Biochemist: The target is a restriction endonuclease from Subdoligranulum sp. APC924/74, possibly just one domain of it.

Target sequence: MQNKLAAVDAMDGHEFEYFCAELLKENGFVNVEVTQASGDFGVDVLAEKDGVTYAVQCKCYSDKVGNHAVQEATSGAQYYHRMVAVVLTNSTFTPAAIETAQKTNVLLWDREKLKEMMA

Starting minibinder: QTLQEIRQAAIQLIIQVMSIEPGKMSKSEIKKAIKFLKSALEKFEEQLKQEKKMLKKSGNDPALKRQIKQQERFIKVIKKFLKKFEKALA

Folding the sequences together gives this model.
């Protein structure tokens, strides 16, 4: 597990987006699509599971992920007409991000969740 | 409670259940989930009926048509999970 996580931590943003897309497929998600880069709508992967539609923002950071990523995920889910907004990271989240996600109903998938999905 | 709040509560319940094995919920929890989702479904089906009436009056407004399609998809998801919960209770 630790060697696999070190490889993930070394990825750039584009590599991490495709890694997350494959990881979602391995976890039973379907209709998985990596979006084209859009500066205005920070959603990197679209997916579906059991009829529930997801907009996923992927953040590969050495530092904690802030609430701006949560706000982007909310906007992207609206733009792509998805039921659920997600921020998926190899890292952890700031307290501000956690508070914002609770108020905006955004799922936060941190390093522990990532490890669970990779298992 | 507003319809948007009910929608978000239903989504969160469905996501929570997707992460839990069905046999690990108590029968009391399953019954509460069924009761909530049936009530929510009734409200969303009524809203869908009104949205379809508005679409006819609007001359097929594209934004309203997309909204209706999203609502129909969401209702289908609620019905899917109601069926799962009813099976788990049997």
């Amino acid at each position: 597990m630790q060697n696999k996580l070190a490889a993930v931590d070394a990825m750039d943003g584009h590599e991490f987006e495709y890694f997350c897309a494959e990881l979602l497929k391995e976890n039973g998600f379907v209709n998985v699509e990596v979006t084209q880069a859009s500066g205005d709508f920070g959603v990197d992967v679209l997916a579906e599971k059991d009829g529930v539609t997801y907009a996923v923002q992927c953040k590969c950071y050495s530092d904690k992920v802030g609430n701006h990523a949560v706000q982007e995920a909310t906007s992207g889910a609206q733009y792509y007409h998805r039921m659920v907004a997600v921020v998926l990271t190899n890292s952890t989240f700031t307290p501000a991000a956690i508070e914002t996600a609770q108020k905006t109903n955004v799922l936060l998938w941190d390093r522990e969740k990532l490890k669970e999905m990779m298992a | 409670q507003t319809l948007q709040e009910i929608r978000q509560a239903a989504i969160q319940l469905i996501i929570q259940v997707m992460s839990i094995e069905p046999g690990k919920m108590s029968k009391s929890e399953i019954k509460k989930a069924i009761k909530f989702l049936k009530s929510a479904l009734e409200k969303f089906e009524e809203q869908l009926k009104q949205e379809k009436k508005m679409l006819k009056k609007s001359g097929n407004d594209p934004a309203l048509k997309r909204q209706i399609k999203q609502q129909e998809r969401f209702i289908k998801v609620i019905k899917k999970f109601l069926k799962k919960f009813e099976k788990a209770l049997a």

Where is the site?

Structural biologist: It spans strands and loops, taking in the target's Glu48 to Tyr54, His81 to Val84, Asn105 and Leu107. The binder faces it with helices 1 and 3. All structures and outcomes here are computed predictions, not measurements. Each step is compared with the incumbent, the best design so far.

Biochemist: What does K84F do in the binder's helix 3?

Structural biologist: It ranks level with the start. Neither lysine nor phenylalanine keeps steady contact with the target, so the ring has no apparent partner.

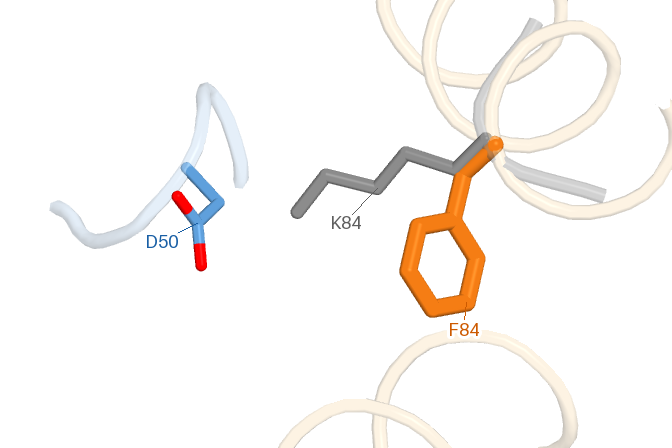
K84F near the target's Asp50, with the old side chain gray, the new one orange and target residues blue, as in every close-up. The close-ups each come from a single predicted structure, whose polar contacts are dashed; the discussion ignores those that don't recur across predictions.

Biochemist: And K80R, a turn earlier?

Structural biologist: Computed binding is essentially unchanged. Both residues lie against the target's Asp50 and form a salt bridge with it, so either positive charge seems to serve. A new hydrogen bond from binder Gln12 to target Asn105 brings no net gain, and Lys80 stays.

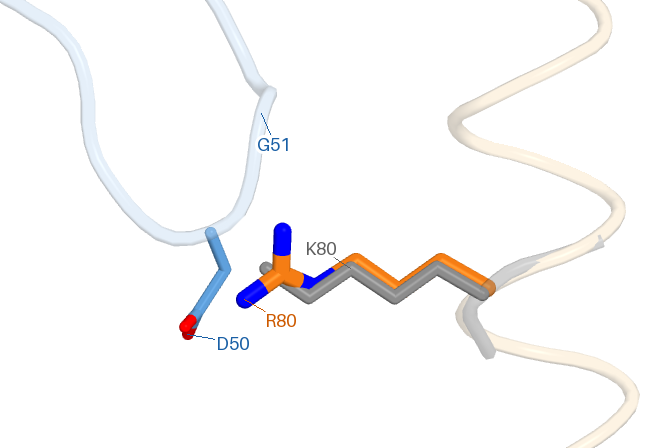
K80R with the target's Asp50 and Gly51.

Biochemist: How about F74A, also in helix 3?

Structural biologist: The calculation strongly disfavors it. Phe74 rests against the target's Met83, and with alanine the binder cannot be placed reliably. The ring probably supplies nonpolar surface that a methyl group cannot replace.

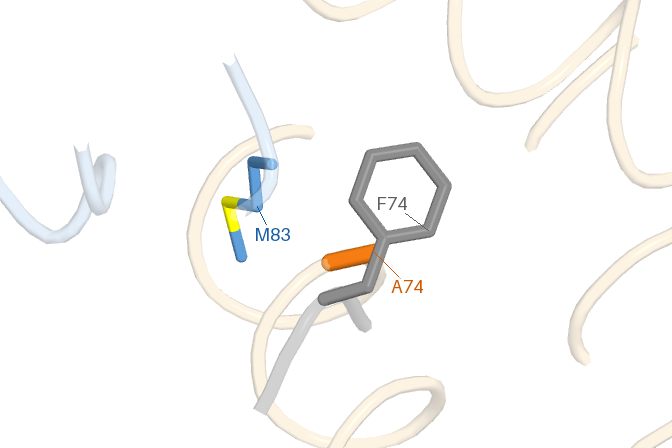
F74A with the target's Met83.

Biochemist: What happens with Q8G in helix 1?

Structural biologist: It scores below the incumbent. Both residues only graze the target's Asn105, so contacts don't explain the drop. Glycine's flexibility may weaken the helix.

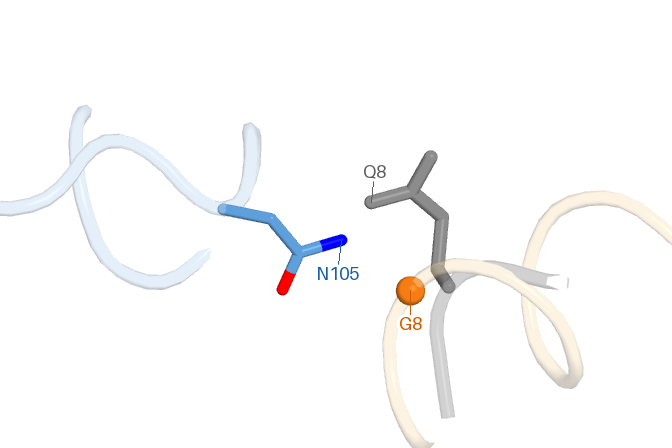
Q8G with the target's Asn105.

Biochemist: And V77T in helix 3?

Structural biologist: Computed binding goes down sharply. Val77 nestles against the target's Gly51 and Met83, whereas threonine just skims Asp50, Gly51 and Val52. Binder Arg73 also loses Met83, and binder Phe81 loses Asp50. The two side chains are similar in size, so the likely problem is a hydroxyl where a nonpolar methyl fits.

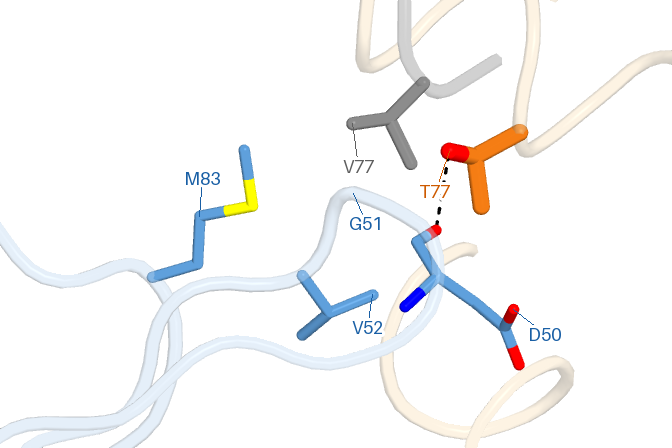
V77T with the target's Asp50, Gly51, Val52 and Met83.

Biochemist: What about I15L in helix 1?

Structural biologist: It comes out ahead in the prediction and becomes the incumbent. Isoleucine touches the target's Val84 and Leu107, and leucine keeps both while adding Tyr54. Branching farther from the backbone seems to fit the same nonpolar bulk better into this patch.

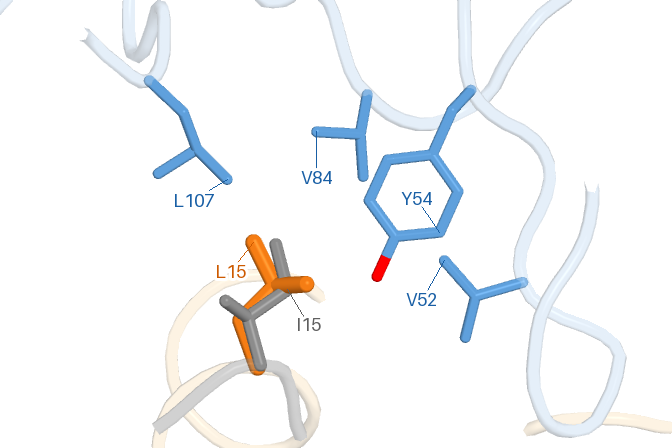
I15L with the target's Val52, Tyr54, Val84 and Leu107.

Biochemist: With Leu15 in place, what does K32D do?

Structural biologist: It ranks about the same, so it isn't kept. This helix 2 position has no lasting target contact with either charge. Binder Lys80 fits less closely against target Asp50, at no evident cost.

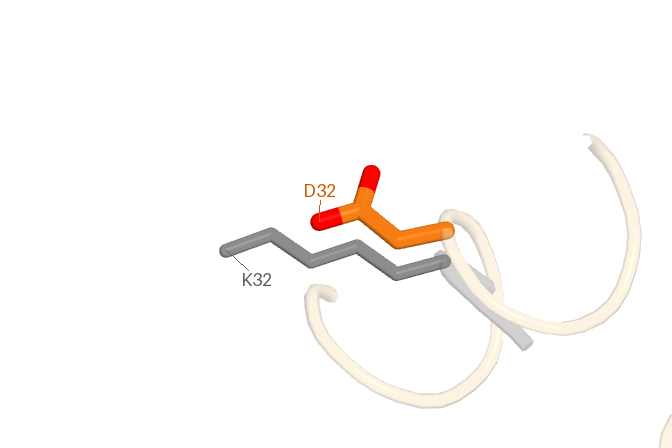
K32D, with no target residue close enough to draw.

Biochemist: And A40G, in the same helix?

Structural biologist: It ranks far lower, although neither residue engages the target. Binder Leu15 loses Tyr54 and binder Met18 loses Lys49 and Asp50, while new contacts form with the target's Val52, Arg82 and Asn105. Glycine may loosen the fold that holds the binding helices in position.

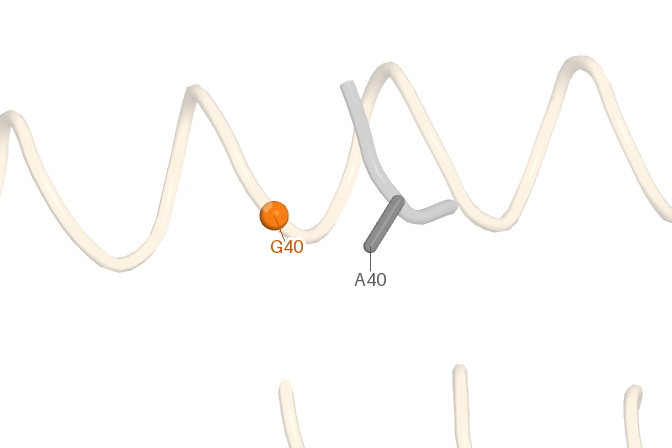
A40G, with no target residue near enough to show.

Biochemist: How does L15F fare?

Structural biologist: It falls far behind in the prediction. Leucine sits against the target's Tyr54, Val84 and Leu107, but phenylalanine leaves no dependable binding arrangement. A patch that accepts isoleucine and prefers leucine may lack room for a rigid ring.

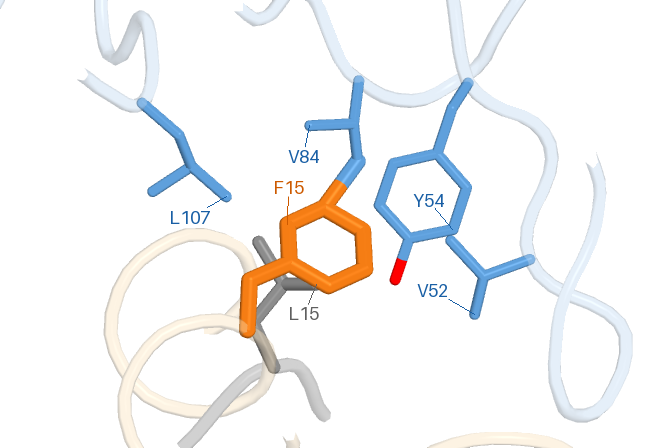
L15F with the target's Val52, Tyr54, Val84 and Leu107.

Biochemist: What about Q8P?

Structural biologist: It scores far below the incumbent. Gln8 now rests on the target's Asn105. Proline adds Gln102, Val106 and Leu107, but the binder shifts, pulling its Ile11 off Met83 and its Leu15 off Val84 and Leu107. Proline and glycine both form helices poorly, which suggests this position needs to stay helical.

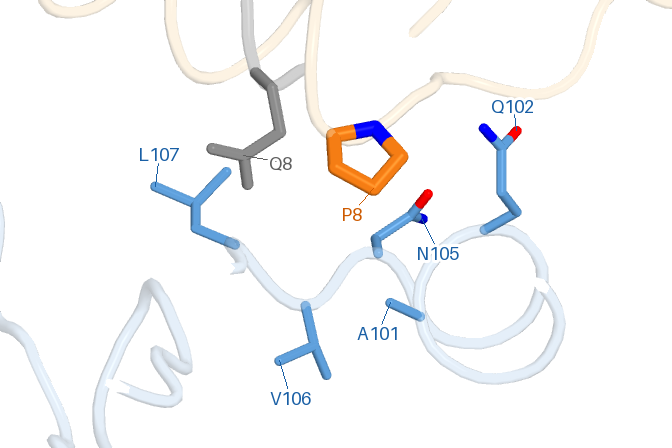
Q8P with the target's Ala101, Gln102, Asn105, Val106 and Leu107, the old binder laid onto the new pose.

Biochemist: And R73I in helix 3?

Structural biologist: It is heavily disfavored by the calculation. Arg73 forms a salt bridge with the target's Glu48 and lies along Thr53 and Met83, though near the like-charged Arg82. Isoleucine touches only Gly51 and Met83. The binder moves, and helix 1 loses contacts with Met83, Tyr54 and Lys49. A short, branched, nonpolar side chain may suit this partly charged spot poorly.

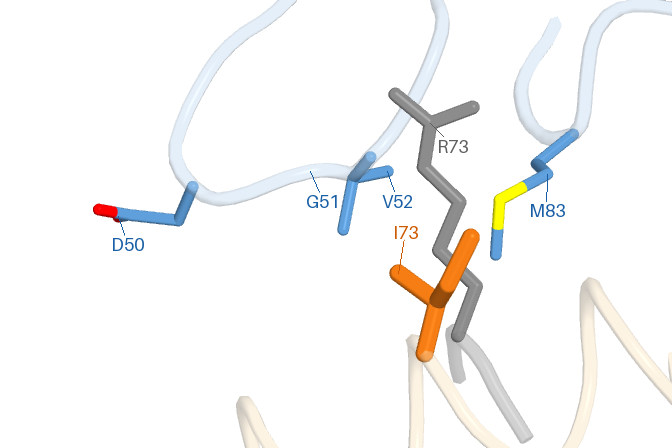
R73I with the target's Asp50, Gly51, Val52 and Met83, the old binder laid onto the new pose.

Biochemist: What does M18F do in helix 1?

Structural biologist: Computed binding goes down. Met18 lies across the target's Lys49, Asp50 and Val52. Phenylalanine loses Val52, and a closer contact between binder Gln12 and target Asn105 doesn't compensate. Flexible methionine probably follows this surface better than a flat ring.

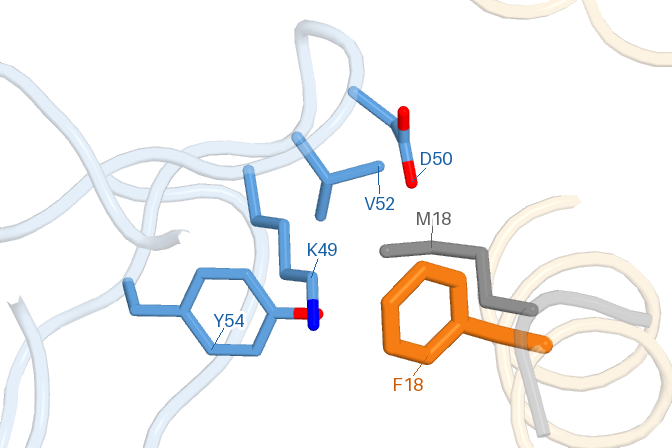
M18F with the target's Lys49, Asp50, Val52 and Tyr54.

Biochemist: And Q12N, in that helix too?

Structural biologist: It scores on a par with the incumbent, which stays. Both amides merely brush the target's Asn105, so shortening the side chain gives up little.

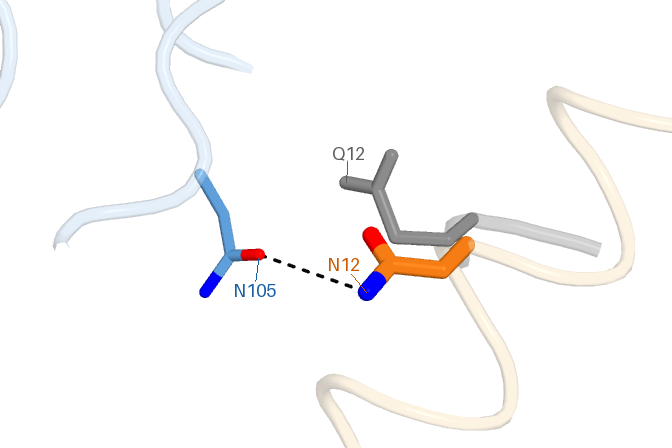
Q12N with the target's Asn105.

Biochemist: How about Q70F in helix 3?

Structural biologist: The calculation favors it, and it joins Leu15 in the new incumbent. Glutamine touches the target's His81, while phenylalanine touches both His81 and Met83. The ring plausibly extends the nonpolar cover around that methionine.

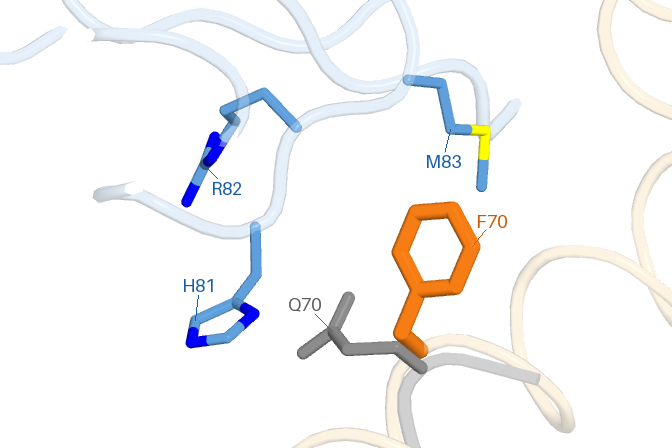
Q70F with the target's His81, Arg82 and Met83.

Biochemist: What follows from F81R, farther along that helix?

Structural biologist: It ranks much lower. Binder Phe81 only grazes the target's Asp50, and arginine makes no stable contact, despite its complementary charge. Helix 1 gains contacts with Asn105 and Val52 but loses others with Met83, Tyr54 and Lys49. The ring may matter mainly in bracing the binder's own helices.

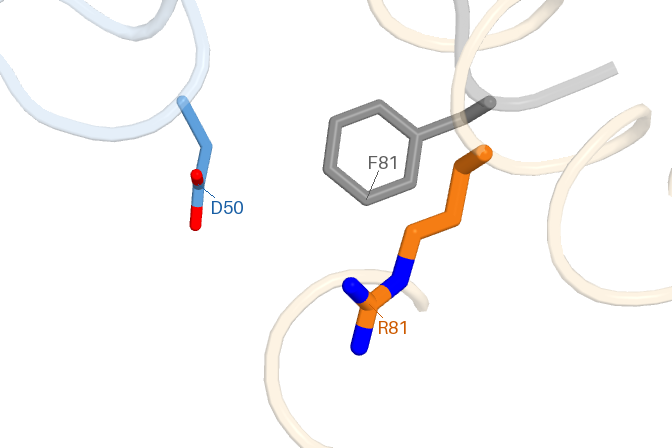
F81R with the target's Asp50.

Biochemist: And I11Y in helix 1?

Structural biologist: Computed binding goes down steeply. Ile11 sits against the target's Met83, and with tyrosine no credible placement emerges. The larger ring and its hydroxyl probably don't fit this crowded, nonpolar spot.

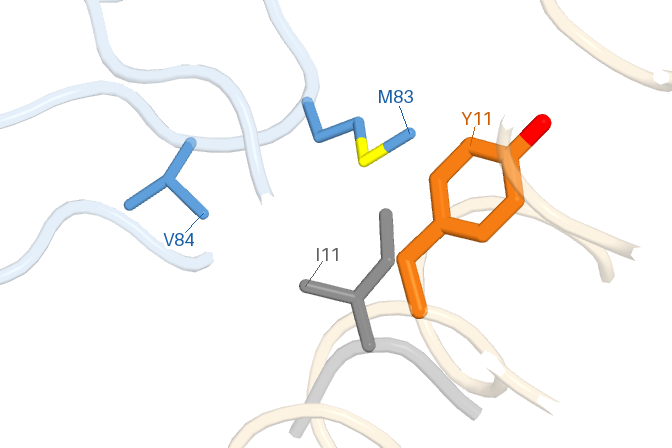
I11Y with the target's Met83 and Val84.

Biochemist: What about R66G in helix 3?

Structural biologist: It comes out even in the prediction and isn't adopted. Arginine leans on the target's His81, which glycine hardly reaches, so that contact appears dispensable. Evidently glycine isn't costly everywhere.

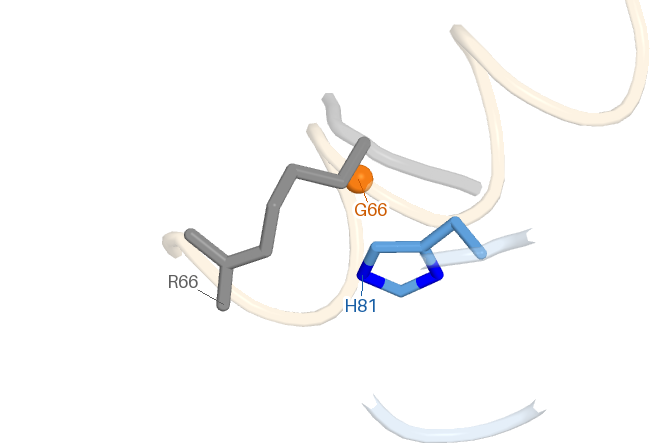
R66G with the target's His81.

Biochemist: And R73E?

Structural biologist: It ranks about level, so Arg73 stays. Glutamate gives up the salt bridge with the target's Glu48, a hydrogen bond to Gly51's backbone and contact with Thr53, and only skims Met83. Those interactions look optional, so losing the bridge is unlikely to explain isoleucine's drop by itself. A flexible, polar side chain may be what matters, though Phe70 is present now and could cushion this swap.

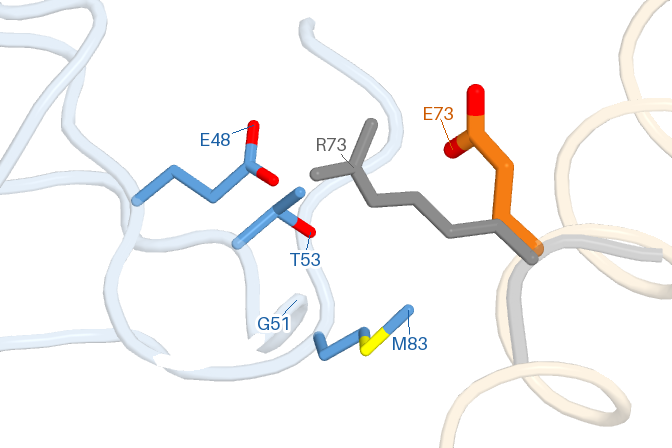
R73E with the target's Glu48, Gly51, Thr53 and Met83.

Biochemist: Which design is best overall?

Structural biologist: The one carrying I15L and Q70F. It ranks far higher than the start, with a confidently predicted interface.

Final sequence: QTLQEIRQAAIQLILQVMSIEPGKMSKSEIKKAIKFLKSALEKFEEQLKQEKKMLKKSGNDPALKRQIKFQERFIKVIKKFLKKFEKALA

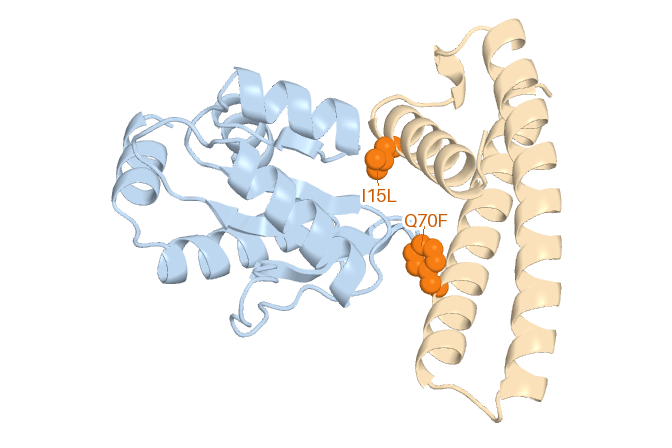
The final complex, with the target pale blue, the binder pale orange and side chains that differ from the start as orange spheres.

Biochemist: So what does this target want from a binder?

Structural biologist: The predictions favor closely fitted nonpolar side chains. Around the target's Met83, that means compact Ile11 and Val77 and aromatic Phe70 and Phe74 on the binder. Leucine at binder position 15 suits the target's Tyr54, Val84 and Leu107, and flexible Met18 suits Lys49 to Val52. At the polar edge, either lysine or arginine at binder position 80 pairs with the target's Asp50, and position 73 tolerates arginine or glutamate.

On the binder, the predictions argue against aromatic rings at 11, 15 and 18, shrinking Phe74, a hydroxyl at 77 and isoleucine at 73. They also favor keeping the likely structural supports: a good helix former at 8, alanine rather than glycine at 40, and phenylalanine rather than arginine at 81.